The target is a NUDIX hydrolase from Actinomycetes: MTEIIRNLRVAAYAVIIEDGRMLLSRWLGPDRPRWILPGGGLDHGEDPYDAVVREVFEETGYRAEVDRLLGIQNVYGPMVRNGVEVDYHRIRIMYEAHVVGGELTFEIGGSTDQAAWFPLEDVPALDHVESVDYALELLRVLPKDGRIESFT

The starting minibinder is: QEYYFDEDLRDMAKKARRYLRRVEERNGPYSDASKKAKRLFREVLRAVMRGDEDEARRILDEIERLAQ

Structure prediction before any mutation:
Amino acid sequence: MTEIIRNLRVAAYAVIIEDGRMLLSRWLGPDRPRWILPGGGLDHGEDPYDAVVREVFEETGYRAEVDRLLGIQNVYGPMVRNGVEVDYHRIRIMYEAHVVGGELTFEIGGSTDQAAWFPLEDVPALDHVESVDYALELLRVLPKDGRIESFT
Amino acid sequence: QEYYFDEDLRDMAKKARRYLRRVEERNGPYSDASKKAKRLFREVLRAVMRGDEDEARRILDEIERLAQ
């Protein structure tokens, strides 16, 4: 019988659009590099606002200010990893934000090898993670309750 | 989706970098503590790139102890 471990993660991500371009980071995962929103998991006790500002600076070199909460993505599912069944649960808090300072750089010696601006129309064709698609849908719908009920 | 697994790995790599920076700030970049933290940071990154969450966590805890 496979042992099940529950793994909840809460994260904050930035949706930053300037002059029709979206800011993305490139994650160097164990499989292949993929484009992601700047952001990451909260430290214990950390305010999601502070987390997203910290993550944008770490990943891109930019200082950002949050404009609004766009929405929250809720996903989960069991997966087997290294012979152990883990029931993953992800709460992704997505903020709209804008750049107020800094300059585009990369994490030296880190897990992200690039950050770059992409025209919004080009983003769907990038090799990107599914949370980027959710963010694009939030921008299109602008739901008052911050939820896309039937996102697939 | 495979990305769910990667999110935890990515978080650990980012924490390891923050702990390394803290060790360097407190002890100076050429101290024995900082040299050890740099070696451990590279080991965390290798574990992350292998998808070895348990080893990455173990090494991350060691860097955290160095960072106070």

All structures and binding effects described here are computed predictions, and none has been measured.

What does D8E+A13M do to the starting binder, which serves as the template until a variant improves on it? Both positions are in the binder's first helix, where D8 hydrogen-bonds to target N7 and forms a salt bridge with target R90, while A13 grazes target S111. The variant is predicted to bind far worse, and the template stays. It has no reliable pose, so crowding by the longer side chains is only a possibility.

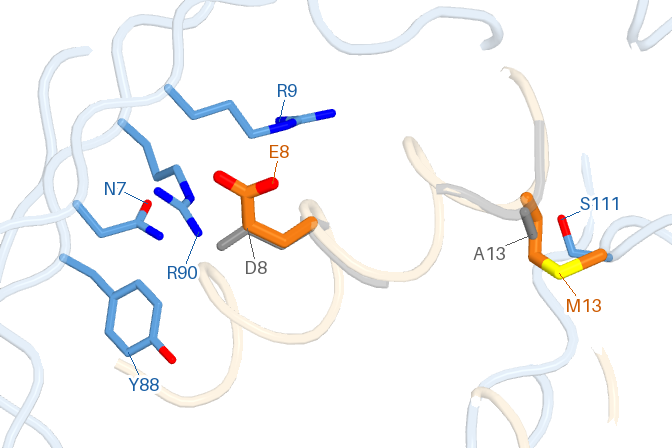
D8E+A13M overlaid on the template's pose near target N7, R90 and S111, with old side chains gray, new ones orange and target residues blue. Throughout, dashed lines are the polar contacts of just the one model drawn; only those that persist from model to model count as bonds in the text.

How does Y3F+F5I+R10I+K14H fare? Binder Y3 and F5 rest on target V129 and R81. Binder R10 contacts target W27, I36, G39 and E59, and binder K14 pairs with target E55, E58 and E59. The combination is predicted to be severely damaging. No dependable pose emerges, but taking positive charge away from a cluster of glutamates is a plausible cause.

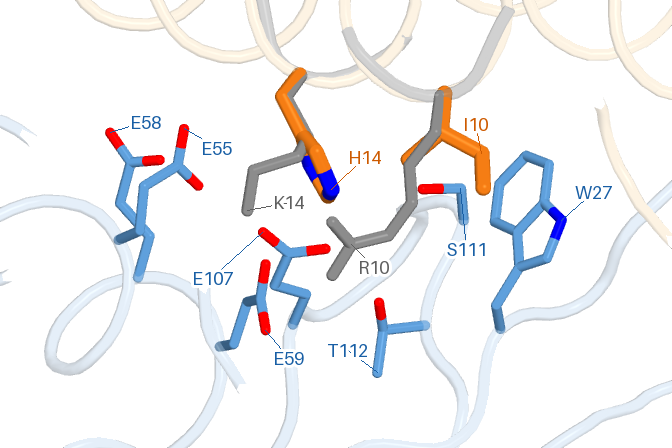
K14H and R10I overlaid on the template's pose near target W27, E55, E58 and E59.

What about Q1L+E2Q+Y4R+D11Q? Binder Q1 brushes target M79, and E2 has no lasting partner. Binder Y4 lies against target V75, Y88 and R90, while binder D11 pairs with target R9 and hydrogen-bonds to the G41 backbone. Predicted binding is much worse, with no settled pose. Losing a ring and an acid beside target arginines may matter more than the changes at the tip.

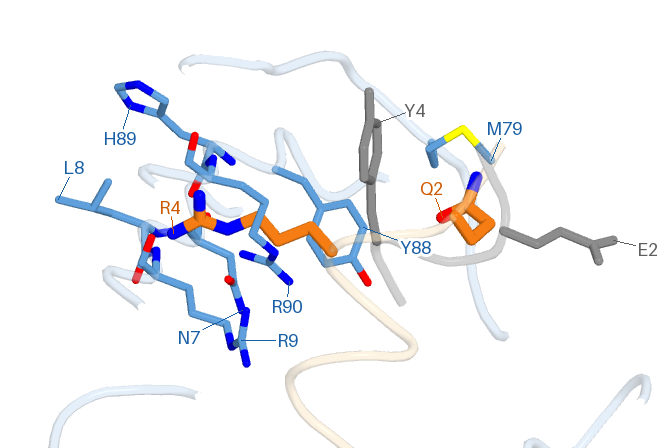
Y4R and E2Q overlaid on the template's pose near target R9, M79, Y88 and R90.

What follows from Q1K+F5I+R17N+R18N? Binder Q1 and F5 sit by target M79 and R81. Farther along the first helix, R17 hydrogen-bonds to the backbone of target I108, and R18 pairs with target D43 and E58. This variant is predicted to bind far worse and cannot be placed with confidence. Short, neutral asparagines probably cannot supply the arginines' reach or charge, though no change is isolated.

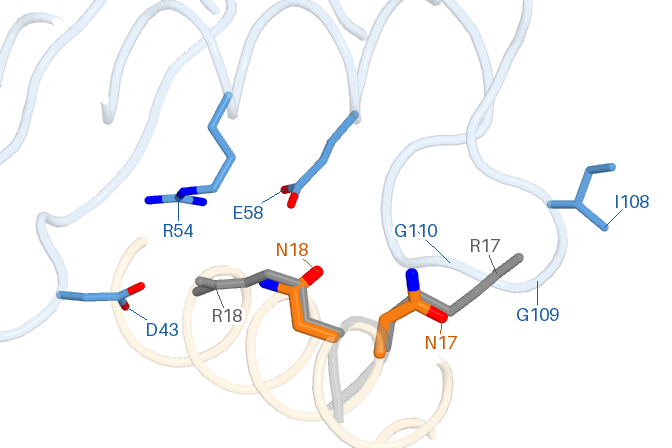
R17N and R18N overlaid on the template's pose near target D43, E58 and I108.

How does F5Y+R17V compare? It alters the binder ring lying on target R81 and the arginine bonded to the target's I108 backbone. The pair is predicted to be very damaging. Binder Y5 keeps target R81 and adds Y88, but V17 only skims target G110, and binder K14 loses target E58. Valine's side chain cannot hydrogen-bond, which makes it the likelier cause.

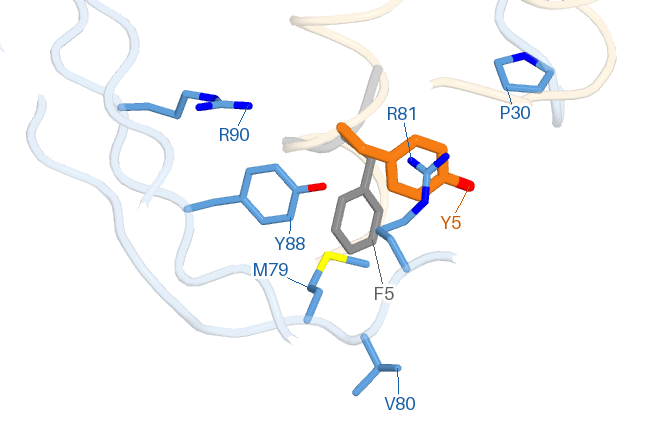
F5Y with target M79, R81 and Y88.

What happens with D8W+D11N+R18W+L45N? Binder D8 and D11 pair with target R90 and R9, binder R18 pairs with target D43 and E58, and L45, in the binder's second helix, grazes target G109. Much worse binding is predicted, without a trustworthy pose. Removing charges while adding bulky tryptophans may suit this polar surface poorly.

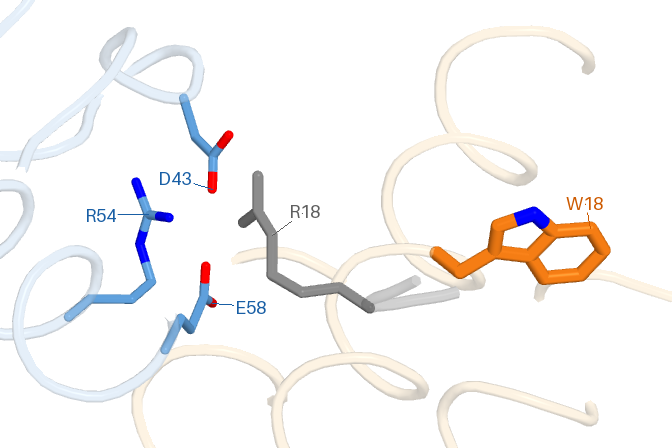
R18W with target D43, R54 and E58.

And Q1M+E2R+Y4R+D11G? Binder Q1 and E2 contribute little contact, whereas Y4 covers target V75, Y88 and R90, and D11 engages target R9 and G41. The set is predicted to be highly damaging, and its pose is uncertain. Arginine at position 4 could repel target R90, and glycine at 11 removes an acid and tends to loosen a helix.

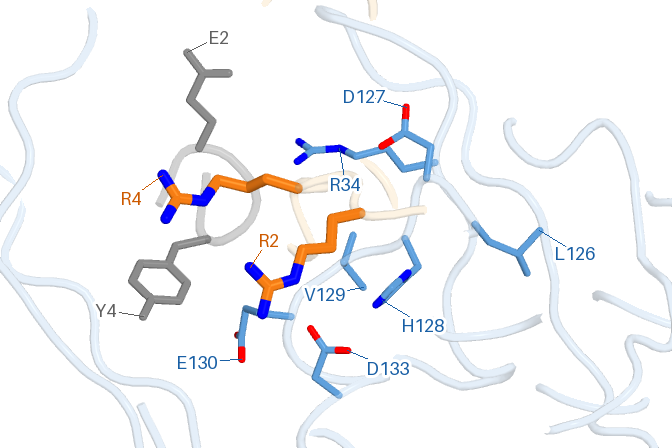
Y4R and E2R overlaid on the template's pose near target R34, V129 and E130.

Where does Y3E+D6H+K15R+L45I lead? Binder Y3 rests on target V129, and D6 on target W27 and P30. Binder K15 and L45 only brush target D43 and G109. The variant is predicted to bind better and becomes the template. Binder E3 keeps target V129 and hydrogen-bonds to the E130 backbone, despite the nearby like charge, while H6 stays on target W27 and P30. Binder R15 pairs with target D43, I45 settles on target G110, and the unchanged E2 picks up target R81. The gain may come from firming up several loose contacts together.

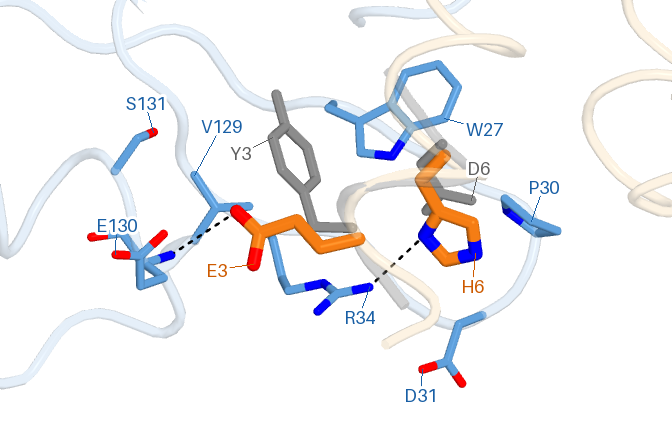
Y3E and D6H with target W27, P30, V129 and E130.

What does L9E+R10N do? Binder L9 lies on target P30, and R10 lies on target W27 and I36, close to the like charge of target R9. The variant is predicted to bind far worse. Binder E9 pairs with target R81, which binder E2 gives up. Binder N10 hydrogen-bonds to target W27 and S111 but no longer covers I36. The new polar bonds apparently do not repay the lost nonpolar packing.

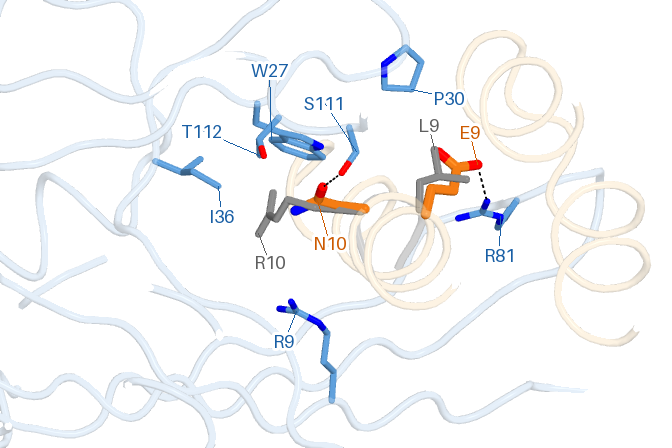
R10N and L9E with target W27, P30, I36, R81 and S111.

How does the binder respond to E3W+Y4F+F5V+K14G? Its E3 contacts target V129 and E130, Y4 spans target V75, Y76, Y88 and R90, F5 meets target R81, and K14 pairs with target E55, E58 and E59. The changes are predicted to be severely damaging, leaving no credible pose. Glycine at 14 is a strong suspect, since it abandons the glutamate cluster.

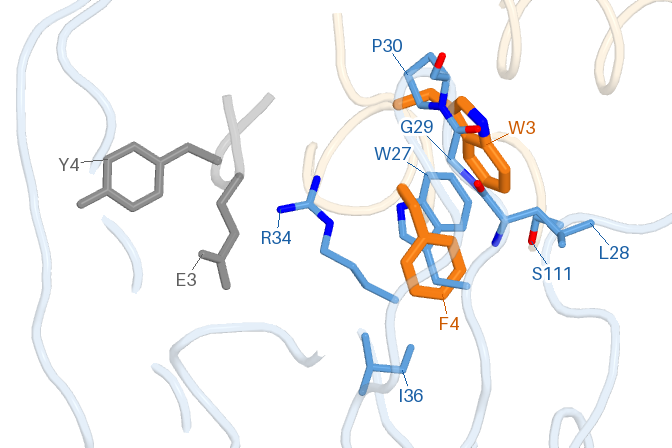
Y4F and E3W overlaid on the template's pose near target W27, P30, R34 and I36.

What comes of E2D+E3R+F5L+M49F? Binder E2 and F5 engage target R81, E3 engages target V129 and E130, and M49, in the second helix, nestles against target L28, G29 and S111. Predicted binding is far worse. Binder L5 keeps target R81, but D2 ends up near the like-charged target D31, R3 has no stable partner, and F49 retains only target L28. These scattered losses probably add up.

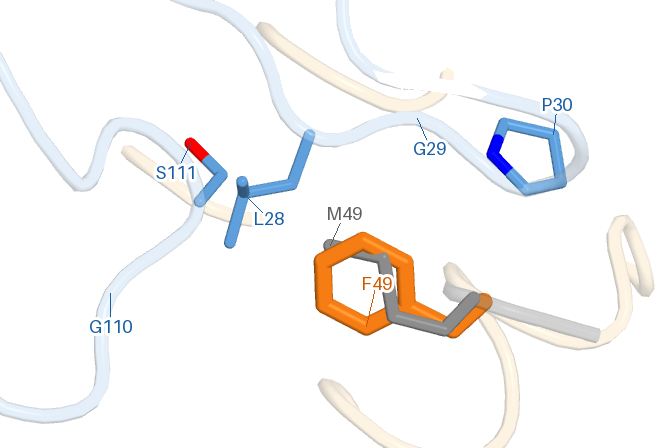
M49F with target L28, G29 and S111.

What is the effect of Q1M+F5E+D8A+R10K? Binder Q1 grazes target M79, F5 rests on target R81, D8 bonds to target N7 and R90, and R10 covers target W27 and I36 near R9. The combination is predicted to be advantageous and is carried forward as the template. Binder M1 lies on target P30, E5 lies on target M79, and A8 makes only slight contact. Binder K10 keeps the packing while bonding to target E59 and the G39 backbone. Binder E3 gains target R92 and S131, though E2 loses target R81 and Y4 loses target R90. Lysine may fit this site better than arginine, but the credit cannot be divided. Evidently neither the ring at 5 nor the acid at 8 is indispensable.

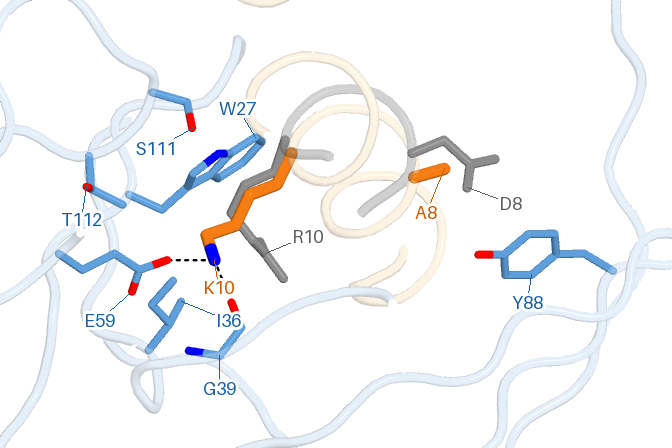
R10K and D8A with target W27, I36, G39, E59 and Y88.

What about D11E+A13P? Binder D11 now bridges target R90 and the G41 backbone, and A13 skims target S111. This pair is predicted to bind much worse, with no well-defined pose. Proline in mid-helix likely disrupts the main binding element, so the result says little about glutamate at 11.

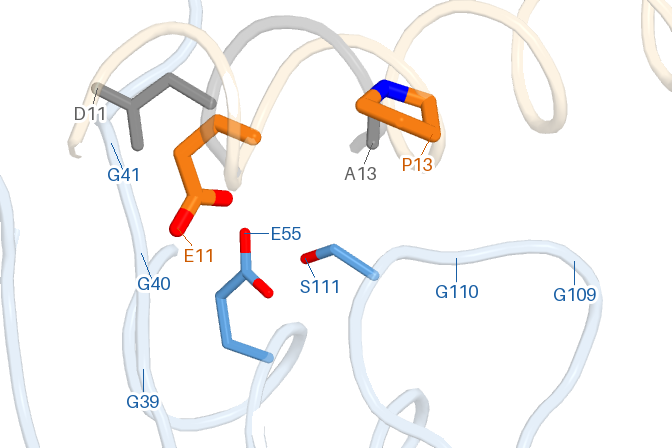
D11E and A13P with target G40, G41 and S111.

How does E3W+Y4D+A8I+E53V turn out? Binder E3 pairs with target R92 and hydrogen-bonds to E130 and S131. Binder Y4 lies along target V75, G77, M79 and Y88, A8 brushes target Y88 and R90, and E53, in the third helix, pairs with target R81. The variant is predicted to bind worse. Binder W3 packs against target W27, I36 and V129, I8 against target R9 and Y88, and V53 against target R81. Binder D4 pairs with target R92 but sits near the acidic E130. The added packing seems not to replace E3's hydrogen bonds and Y4's broad coverage.

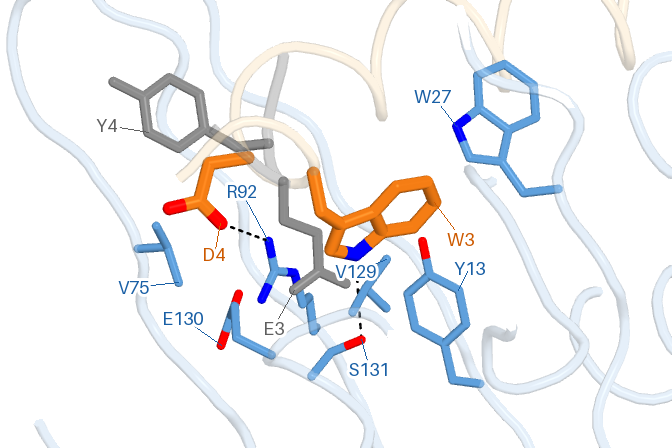
E3W and Y4D with target W27, V75, R92, V129 and E130.

What does E3D+Y4V+I45L+M49Y bring? Binder E3 holds target R92, E130 and S131, Y4 covers the target strand around G77, I45 rests on target G110, and M49 touches target L28 and S111. It is predicted to be very damaging. Binder D3 pairs with target R34 and loses R92 and S131, while V4 shifts to target Y88 and R90. Binder L45 merely skims target G109, Y49 keeps only target L28, and D11 loses target R90. Shorter side chains at 3 and 4 may let the first helix slip.

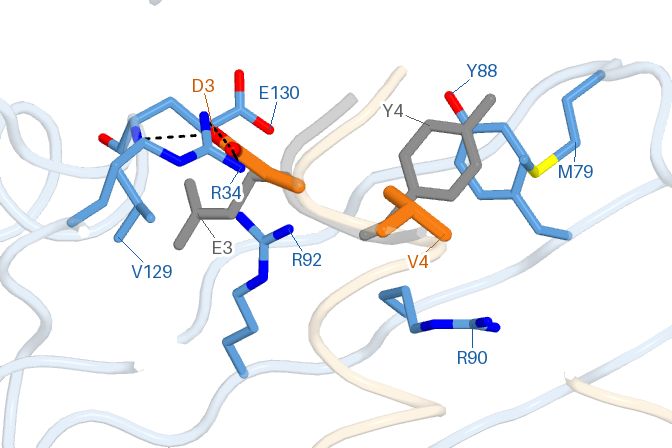
E3D and Y4V with target R34, Y88, R90, R92 and E130.

And L9Y+K14Q+R17L+I45L? Binder L9 and I45 lie on target P30 and G110. Binder K14 pairs with target E55, E58, E59 and E107, and R17 bonds to target E107 and I108. Far worse binding is predicted, and the pose is unresolved. As in the other variants at 14 or 17, lost positive charge is a likely contributor.

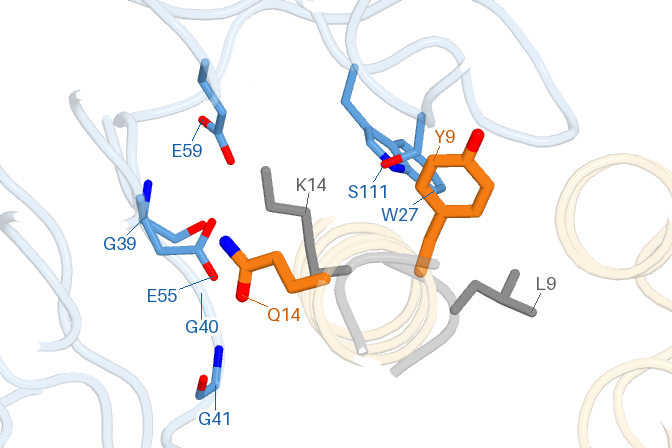
K14Q and L9Y overlaid on the template's pose near target W27, E55 and E59.

What happens in the third helix with E53L+R57E? Binder E53 pairs with target R81, while R57 has no consistent partner. The variant is predicted to bind better and takes over as the template. Binder L53 packs against target M79 and R81, and both E57 and the unchanged D54 form salt bridges with target R81. That arginine seems well served by a nonpolar neighbor for its stem and acids for its charged tip.

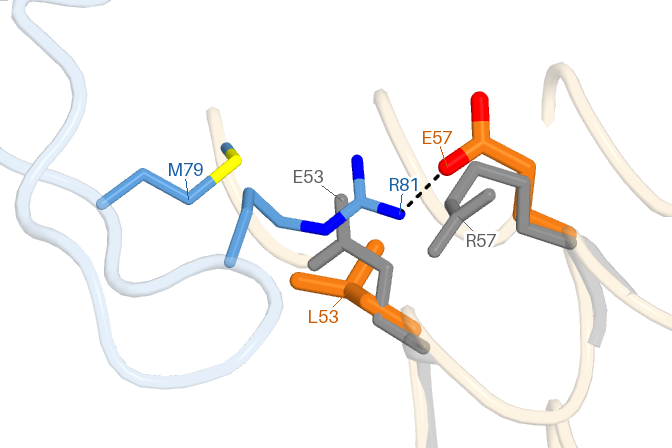
E53L and R57E with target M79 and R81.

How does E3Y+A13N+R15K+L53D fare? Binder E3 bonds to target R92, E130 and S131, A13 and R15 lightly touch target S111 and D43, and L53 covers target M79 and R81. The set is predicted to be severely damaging and yields no reliable pose. Losing E3's bonds and L53's packing could explain this, as could asparagine at the previously small position 13.

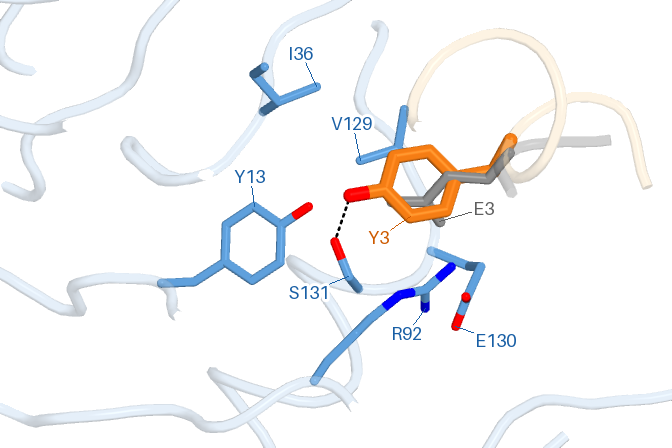
E3Y with target R92, V129, E130 and S131.

The best design overall carries Y3E+D6H+K15R+L45I, then Q1M+F5E+D8A+R10K, then E53L+R57E. It is predicted to bind far better than the start, with a confidently modelled interface.

Its sequence is: MEEYEHEALKDMAKRARRYLRRVEERNGPYSDASKKAKRLFREVIRAVMRGDLDEAERILDEIERLAQ

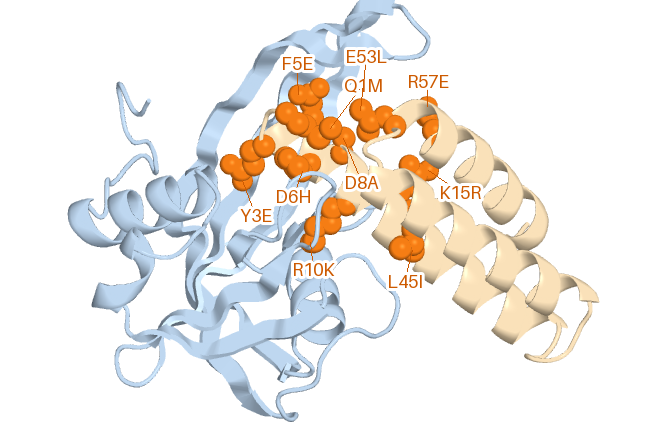
The final complex, with the target pale blue, the binder pale orange and side chains that differ from the start as orange spheres.

What, then, does this target want from a binder? The predictions favor a first helix whose charges complement the target's. Binder K10, K14, R17 and R18 face the acidic region formed by target D43, E55, E58, E59 and E107, with lysine at 10 also covering target W27 and I36. Binder E3, E7 and D11 face target R90 and R92, and glutamate at 3 reaches the backbone of target E130 and S131 as well.

Around these charges, the models favor tyrosine at binder position 4 along target V75 to M79, and H6 and L9 against target W27 and P30. In the second helix, I45, V48 and M49 supply nonpolar packing against target G110, W27 and L28. In the third, leucine at 53 and acids at 54 and 57 suit target M79 and R81.

The predictions argue against removing the positive charges at binder positions 10, 14, 17 and 18, replacing Y4 or D11, putting an aromatic ring at 49, or exchanging A13 for a larger residue or proline. Positions 1, 5 and 8 appear more flexible. Every variant combines changes, so these preferences are inferences from groups of changes.